# Shaping a nanobody against ThiS

The starting design is a nanobody (VHH) that sits with all three binding loops, CDR1 to CDR3, against the thiamine biosynthesis protein ThiS from Burkholderiales. The structures and binding effects described here are predictions, and none is measured.

Target sequence: MSPDFLTIHTDRGPLRLPVGSTLADAVGLLLQAAPDAATVATAVNGEFVARSARADHALHDGDTVLCFSPITGG

Starting design: EVQLVESGGGVVQPGGSLRLSCAASGFTLSNYFMYWYRQAAGIERELIASIFISGKIYYVDSVKGRFTISRDNSENTMYLQMNSLRAEDTGLYYCAKLDVDLSGWYSDFEPTAYWGQGTLVTVSS

The two are predicted to dock like this:
Amino acid sequence: MSPDFLTIHTDRGPLRLPVGSTLADAVGLLLQAAPDAATVATAVNGEFVARSARADHALHDGDTVLCFSPITGG
Amino acid sequence: EVQLVESGGGVVQPGGSLRLSCAASGFTLSNYFMYWYRQAAGIERELIASIFISGKIYYVDSVKGRFTISRDNSENTMYLQMNSLRAEDTGLYYCAKLDVDLSGWYSDFEPTAYWGQGTLVTVSS
């Protein structure tokens, strides 16, 4: 039996994640693929999710996950 | 280089226990989705357990309550404690690391995993 996957949409394209993944899982992968973006803020479906809440923020198929710099003016 | 080395397989009677190890090198194990799969003769590999980057753990129904996945980050090693073993648990057990290429997720999910060589578990009387 293969694992089931969900798809989230990022500014870098679609990302397949195992069903049951949280935002912490997604950020872990995204930062490894782009390590020079080491300090990020995250939003899911247009809503900010604090770093401390990522581990408990379940993702669902079709969610939009954006990572961006939390400091504006740069 | 990325390597995964499974160990701890052997021959055991029904109801017995084994502890499998997956020693990882070339990467930090806790930064990736990690899996245990098994393959019985004549059957496709089956996912049986996973541990996510966040530490979240999942099992398929057939092993729930009998198998426990864990990891020891100081040893860069993942484990599978297998209790109450049954004849149907016989097979080659593999650990796998999900290799993610964001631009390459057009195709099937499983071909992008790194696999170990497997460790054989035989449950027979």

Numbering runs sequentially along each chain, not by an antibody scheme. In CDR1, N31 and Y32 hydrogen-bond with target Q32, while F33 lies against target L17, P18, D25 and L29. In CDR2, F52 covers target P18, G20, S21 and D25, and I53 and S54 hydrogen-bond with that aspartate. CDR3 reaches target F5, R16 and A33. Every substitution below is in the binder.

## 1. F52G + Y58R + W105L

What happens when three aromatic loop residues are replaced through F52G + Y58R + W105L?

Result: Predicted affinity falls sharply, and the variant has no reliable pose. Glycine removes the F52 ring from the target's G20–S21 loop, and arginine replaces a tyrosine that bonds to the target G20 backbone. W105 only grazes target L15, so the CDR2 changes seem the likelier cause.

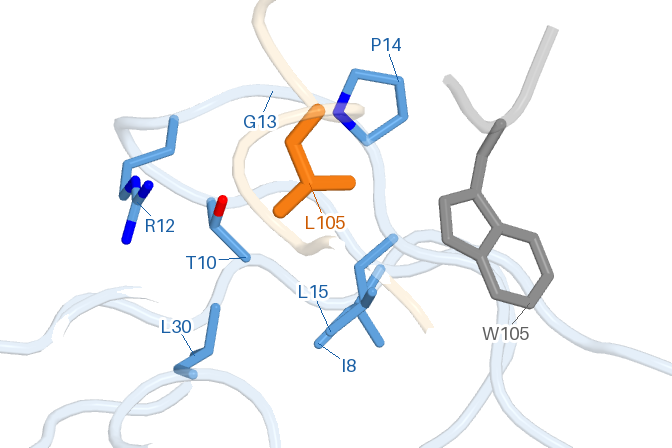
W105L overlaid on the earlier pose near target R12, L15 and L30, with the old side chain gray, the new one orange and target residues blue. In every panel, a dashed line is a polar contact in that particular model; the description keeps to bonds found in a majority of the models.

## 2. V100I

Does the extra carbon of V100I matter in CDR3?

Result: Predicted affinity rises, and this variant becomes the running best. Valine merely brushes target L15 and L29, whereas isoleucine rests against L29. The longer hydrophobic reach apparently outweighs the loss of packing between binder F109 and target R16.

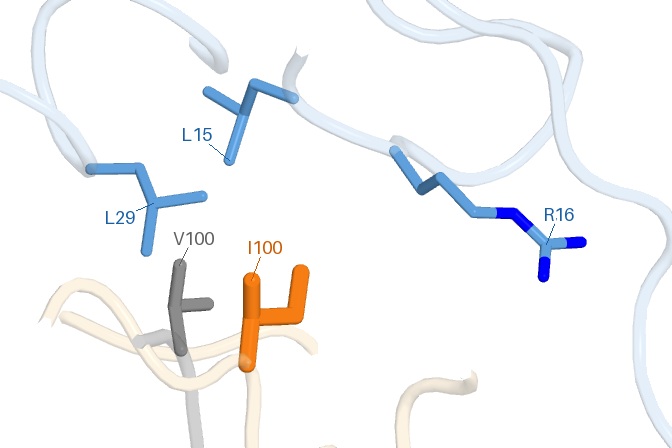
V100I beside target L15, R16 and L29.

## 3. N31Q + S54R

How do the longer polar side chains of N31Q + S54R fare?

Result: The variant is far inferior by the score and cannot be placed confidently. In the running best, N31 bonds to target Q32 through its backbone, and S54 holds target D25 through both backbone and hydroxyl. Arginine could attract aspartate but may be too bulky here.

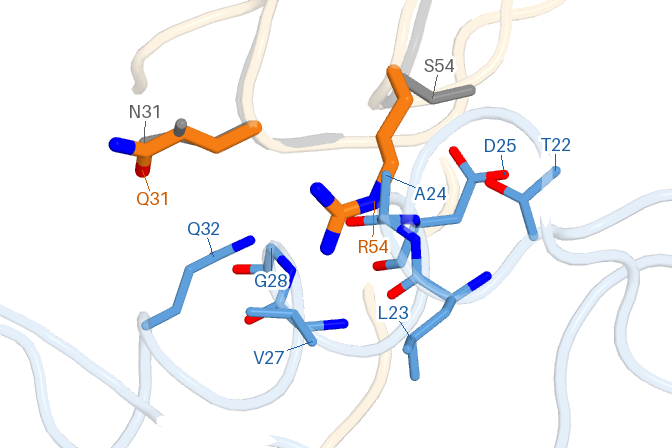
S54R and N31Q overlaid on the earlier pose near target D25 and Q32.

## 4. F52K + Y106F

What follows from F52K + Y106F, which adds a charge to CDR2 and removes a hydroxyl from CDR3?

Result: Predicted affinity falls steeply, leaving the pose uncertain. Y106 normally lies against target G13 and keeps its ring as phenylalanine. The larger disturbance is probably flexible lysine replacing the flat face of F52.

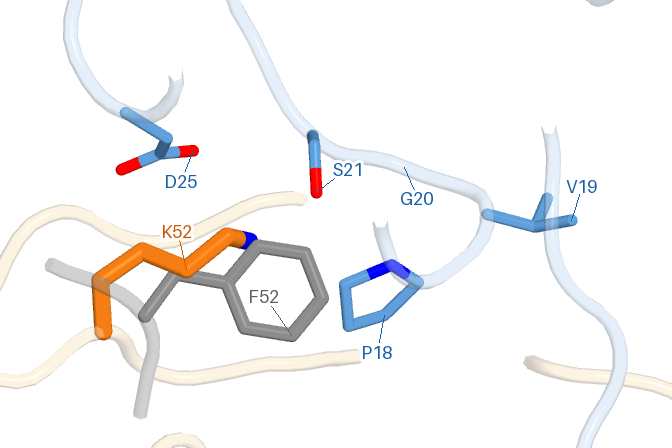
F52K beside target P18, G20, S21 and D25.

## 5. F52R + I53L + K56T

How does CDR2 respond to F52R + I53L + K56T?

Result: By the score it is far inferior, with no dependable pose. The F52 ring disappears, I53 changes branching where it meets target D25 and L29, and K56 shortens near target G20 and T22. Any of these could contribute.

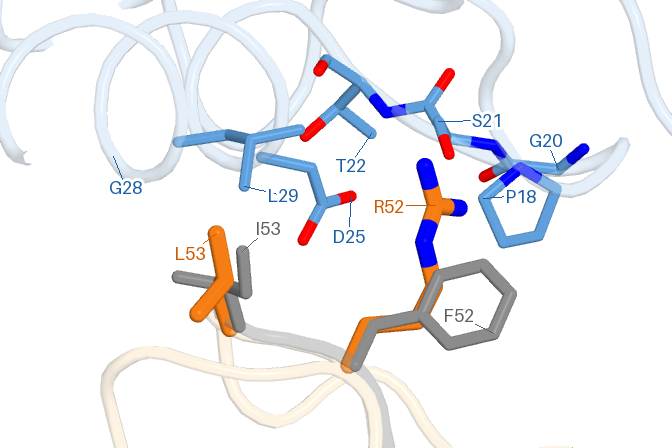
F52R and I53L overlaid on the earlier pose near target G20, D25 and L29.

## 6. K56S

What does shortening a CDR2 lysine with K56S do alone?

Result: Predicted affinity falls. Lysine only skims target G20 and T22, and serine makes no lasting contact. Such light contacts explain little, though lysine's reach or charge may help.

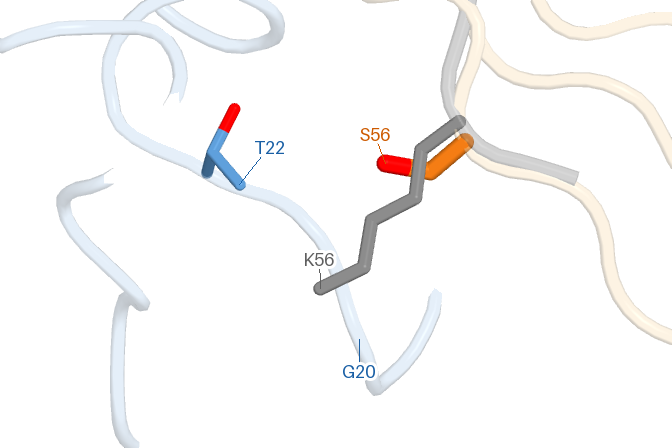
K56S beside target G20 and T22.

## 7. F52L + P111D

What about F52L + P111D, placing leucine in CDR2 and an acid in CDR3?

Result: Predicted affinity falls a long way, and no clear pose emerges. Leucine is hydrophobic but lacks the flat surface of F52. Aspartate replaces a rigid proline that nestles against target F5 and R16, so both sites may suffer.

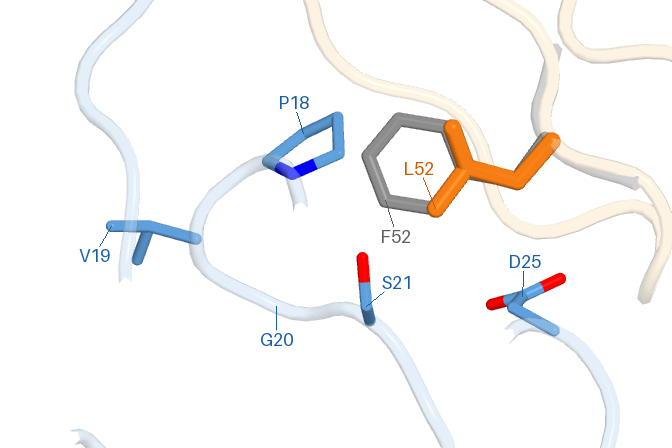
F52L beside target P18, G20, S21 and D25.

## 8. Y58E + E110D

How does Y58E + E110D, adding one acid and shortening another, compare?

Result: It is superior by the score, and both substitutions join V100I in the running best. D110 keeps the salt bridge to target R16 and adds packing against target F5. E58 gives up tyrosine's hydrogen bond to the target G20 backbone, but binder K56 now supplies one, while binder F52 loses target P18. The shorter acid may fit better, though neither substitution is tested alone.

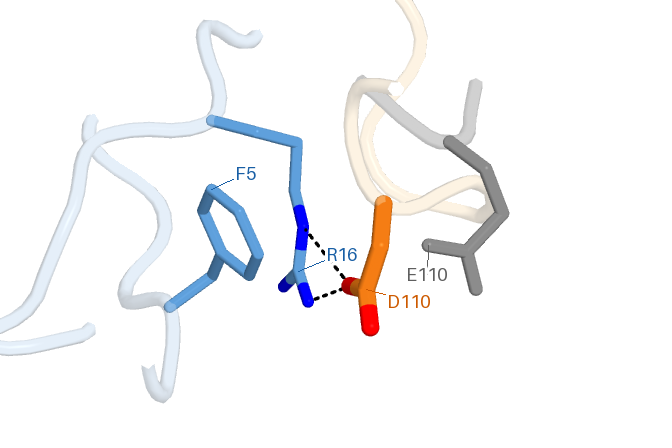
E110D beside target F5 and R16.

## 9. E58L

Does exchanging that CDR2 charge for a hydrocarbon, E58L, change anything?

Result: Predicted affinity holds about level, so E58 stays. Both side chains only graze target V19, and binder F52 regains target P18 without clear benefit. Position 58 apparently does not need a negative charge.

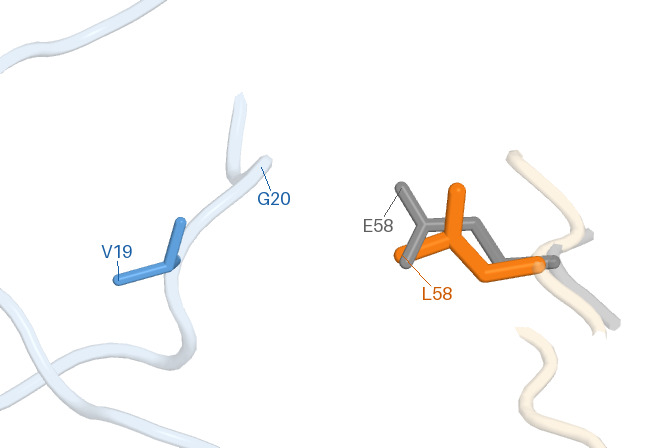
E58L beside target V19 and G20.

## 10. F33L + S107E

What comes of trimming CDR1 and adding an acid to CDR3 with F33L + S107E?

Result: The variant is far inferior by the score, and its placement is unresolved. F33 presses on target L17, P18 and D25, whereas S107 scarcely reaches target P14 and R16. That makes the lost ring the stronger suspect.

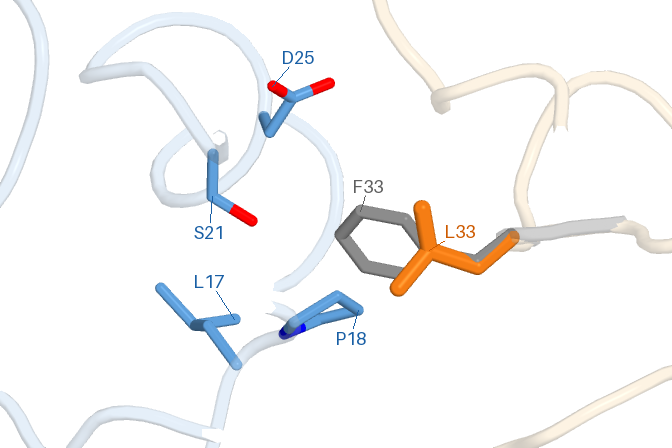
F33L overlaid on the earlier pose near target L17, P18 and D25.

## 11. S54Y + K56T

How does S54Y + K56T, enlarging one CDR2 residue and shrinking another, turn out?

Result: Predicted affinity falls heavily, with no trustworthy pose. S54 tucks against target A24 and bonds to target D25, where tyrosine probably lacks room. Threonine may also be too short to keep the K56 bond to the target G20 backbone.

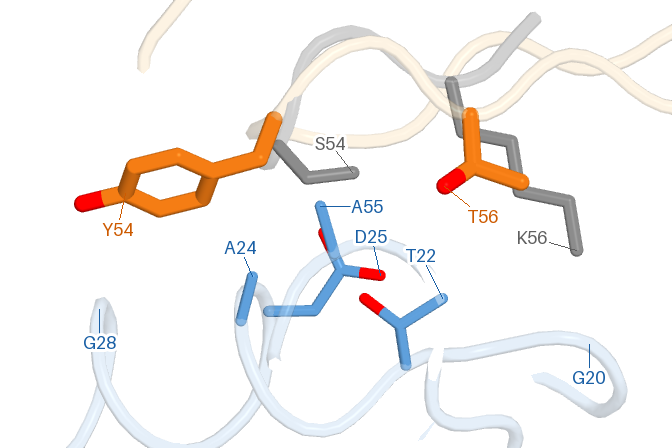
S54Y and K56T beside target G20, A24 and D25.

## 12. S107P + F109Y

What do a proline and a tyrosine, S107P + F109Y, bring to CDR3?

Result: The variant is about even by the score and is not kept. P107 settles onto target P14, which serine only brushes, while position 109 remains marginal at target R16. Binder W105 loses its packing with target L30, perhaps cancelling the gain.

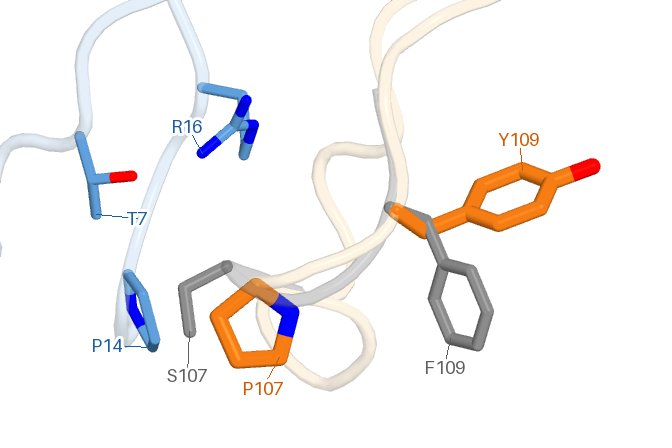
S107P and F109Y beside target T7, P14 and R16.

## 13. I100V + S107A + D110E

What if I100V + S107A + D110E restores two starting residues and adds an alanine?

Result: Predicted affinity falls. V100 no longer holds target L29, and E110 loses both the target F5 packing and the salt bridge to target R16. Position 107 stays peripheral, so the reversals probably account for the decline.

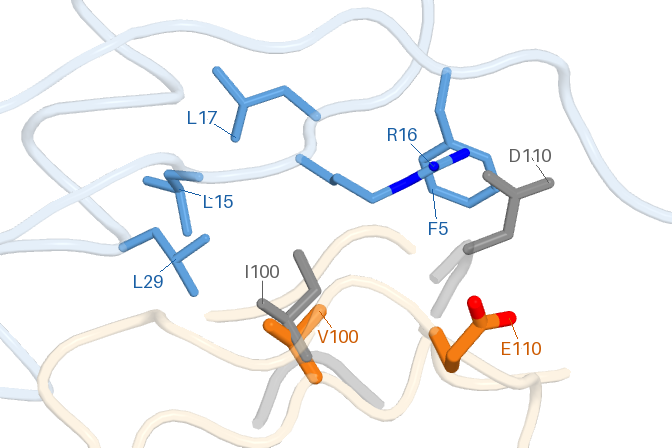
D110E and I100V beside target F5, R16 and L29.

## 14. P111Y

How does a large aromatic compare with proline in CDR3, through P111Y?

Result: It is inferior by the score. Tyrosine keeps the packing on target F5 and R16 and adds hydrogen bonds to the backbone of target R16 and L17, while binder F109 gains packing on R16. These contacts do not explain the loss; proline may help shape the loop.

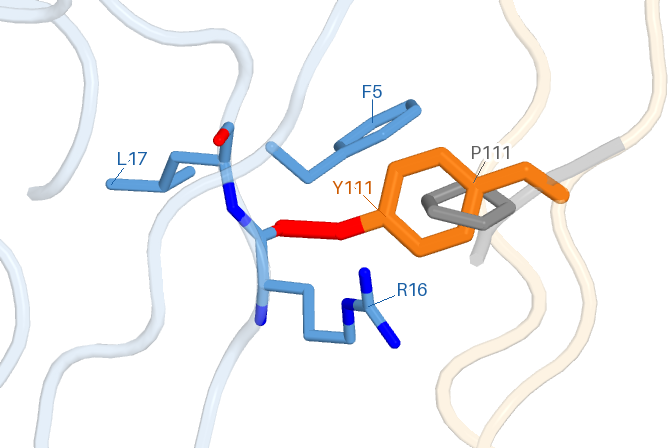
P111Y beside target F5, R16 and L17.

## 15. N31Q + F52E + Y106M

What happens when N31Q + F52E + Y106M alters every loop?

Result: Predicted affinity falls sharply, and the pose is uncertain. Glutamate replaces a ring lying against target D25, plausibly adding repulsion to lost packing. The effects of changing N31 at target Q32 and Y106 near target P14 cannot be separated from this.

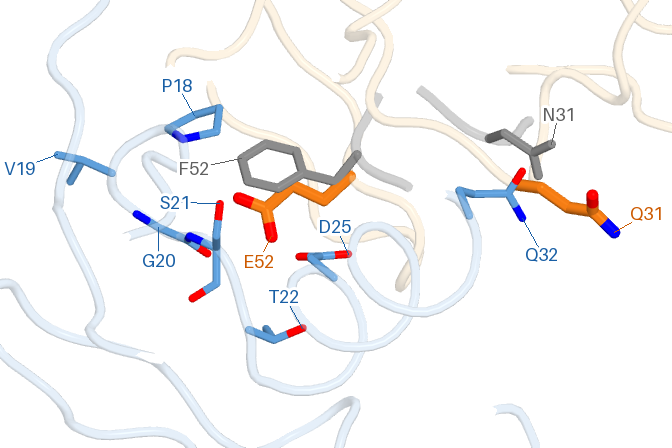
F52E and N31Q beside target G20, D25 and Q32.

## 16. I53K + L102E + S107Y

How does the interface take two charges and a ring, I53K + L102E + S107Y?

Result: This variant is far inferior by the score and finds no convincing pose. I53 covers target G28 and L29, and L102 covers target L29 and A33. Charges probably suit this nonpolar helix face poorly, although the bulk of Y107 could also matter.

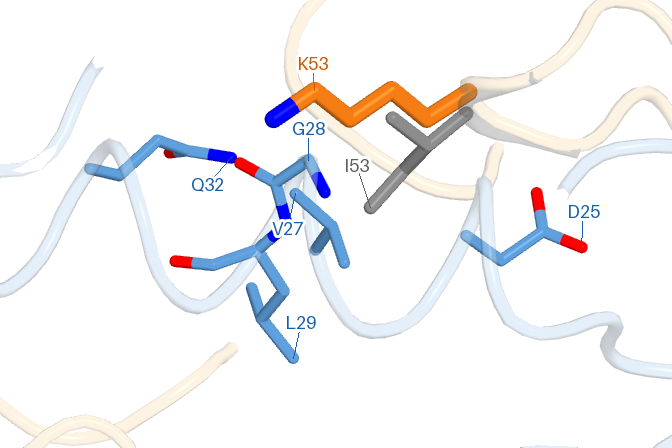
I53K overlaid on the earlier pose near target D25, G28 and L29.

## 17. N31D

Does turning a CDR1 amide into an acid with N31D make a difference?

Result: Predicted affinity is essentially unchanged, and N31 stays. Aspartate preserves the packing and backbone hydrogen bond with target Q32, as its similar shape would suggest.

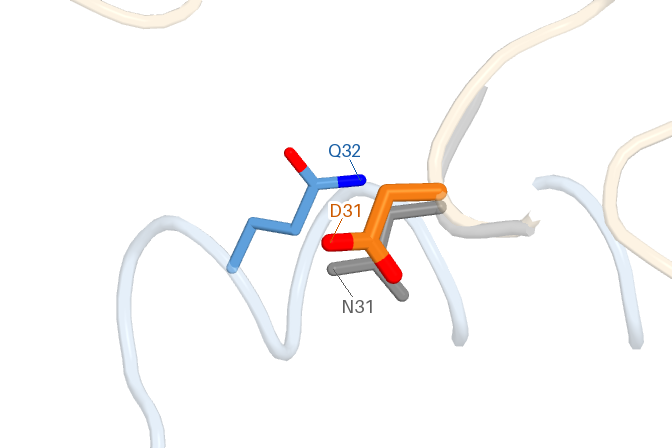
N31D beside target Q32.

## 18. Y32H + F52Y + A113L

What is the effect of Y32H + F52Y + A113L, swapping two rings and enlarging a CDR3 alanine?

Result: Predicted affinity rises, giving a new running best. Y52 keeps the packing on target G20, S21 and D25 and adds a hydrogen bond to the target V19 backbone. L113 newly reaches target P3, while H32 loses a faint contact with target Q32. Binder Y106 gains packing on target T10 and L15 and a backbone bond with target R12, as binder W105 leaves target L30. No single substitution can take the credit.

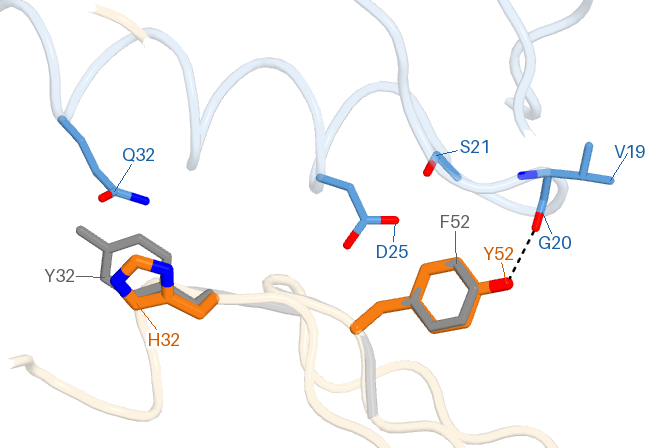
F52Y and Y32H beside target V19, G20, D25 and Q32.

## What this target wants

The overall best design carries Y32H + F52Y + Y58E + V100I + E110D + A113L. It is far superior to the start by the score, and its interface is confidently predicted.

Final design: EVQLVESGGGVVQPGGSLRLSCAASGFTLSNHFMYWYRQAAGIERELIASIYISGKIEYVDSVKGRFTISRDNSENTMYLQMNSLRAEDTGLYYCAKLDIDLSGWYSDFDPTLYWGQGTLVTVSS

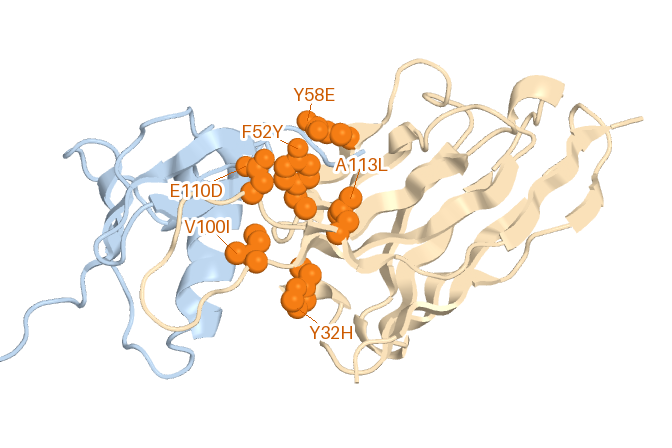
The final complex, with the target pale blue, the binder pale orange and side chains that differ from the start as orange spheres.

Around target P18 to D25, the predictions favor aromatic rings at binder positions 33 and 52, a small hydrogen-bonding serine at 54 and a long lysine at 56. The helix face around target L29 suits hydrophobic binder residues I53, I100 and L102. Target F5 and R16 pair well with a short acid at binder 110 and proline at 111, while binder Y106 and L113 extend the packing to target L15 and P3.

The predictions tolerate some change at binder positions 31, 58, 107 and 109. They disfavor shortening K56 to serine or replacing P111 with tyrosine. They also argue against losing the rings at 33 and 52, crowding position 54, or placing charges against target L29, though these lessons are inferred from combined substitutions.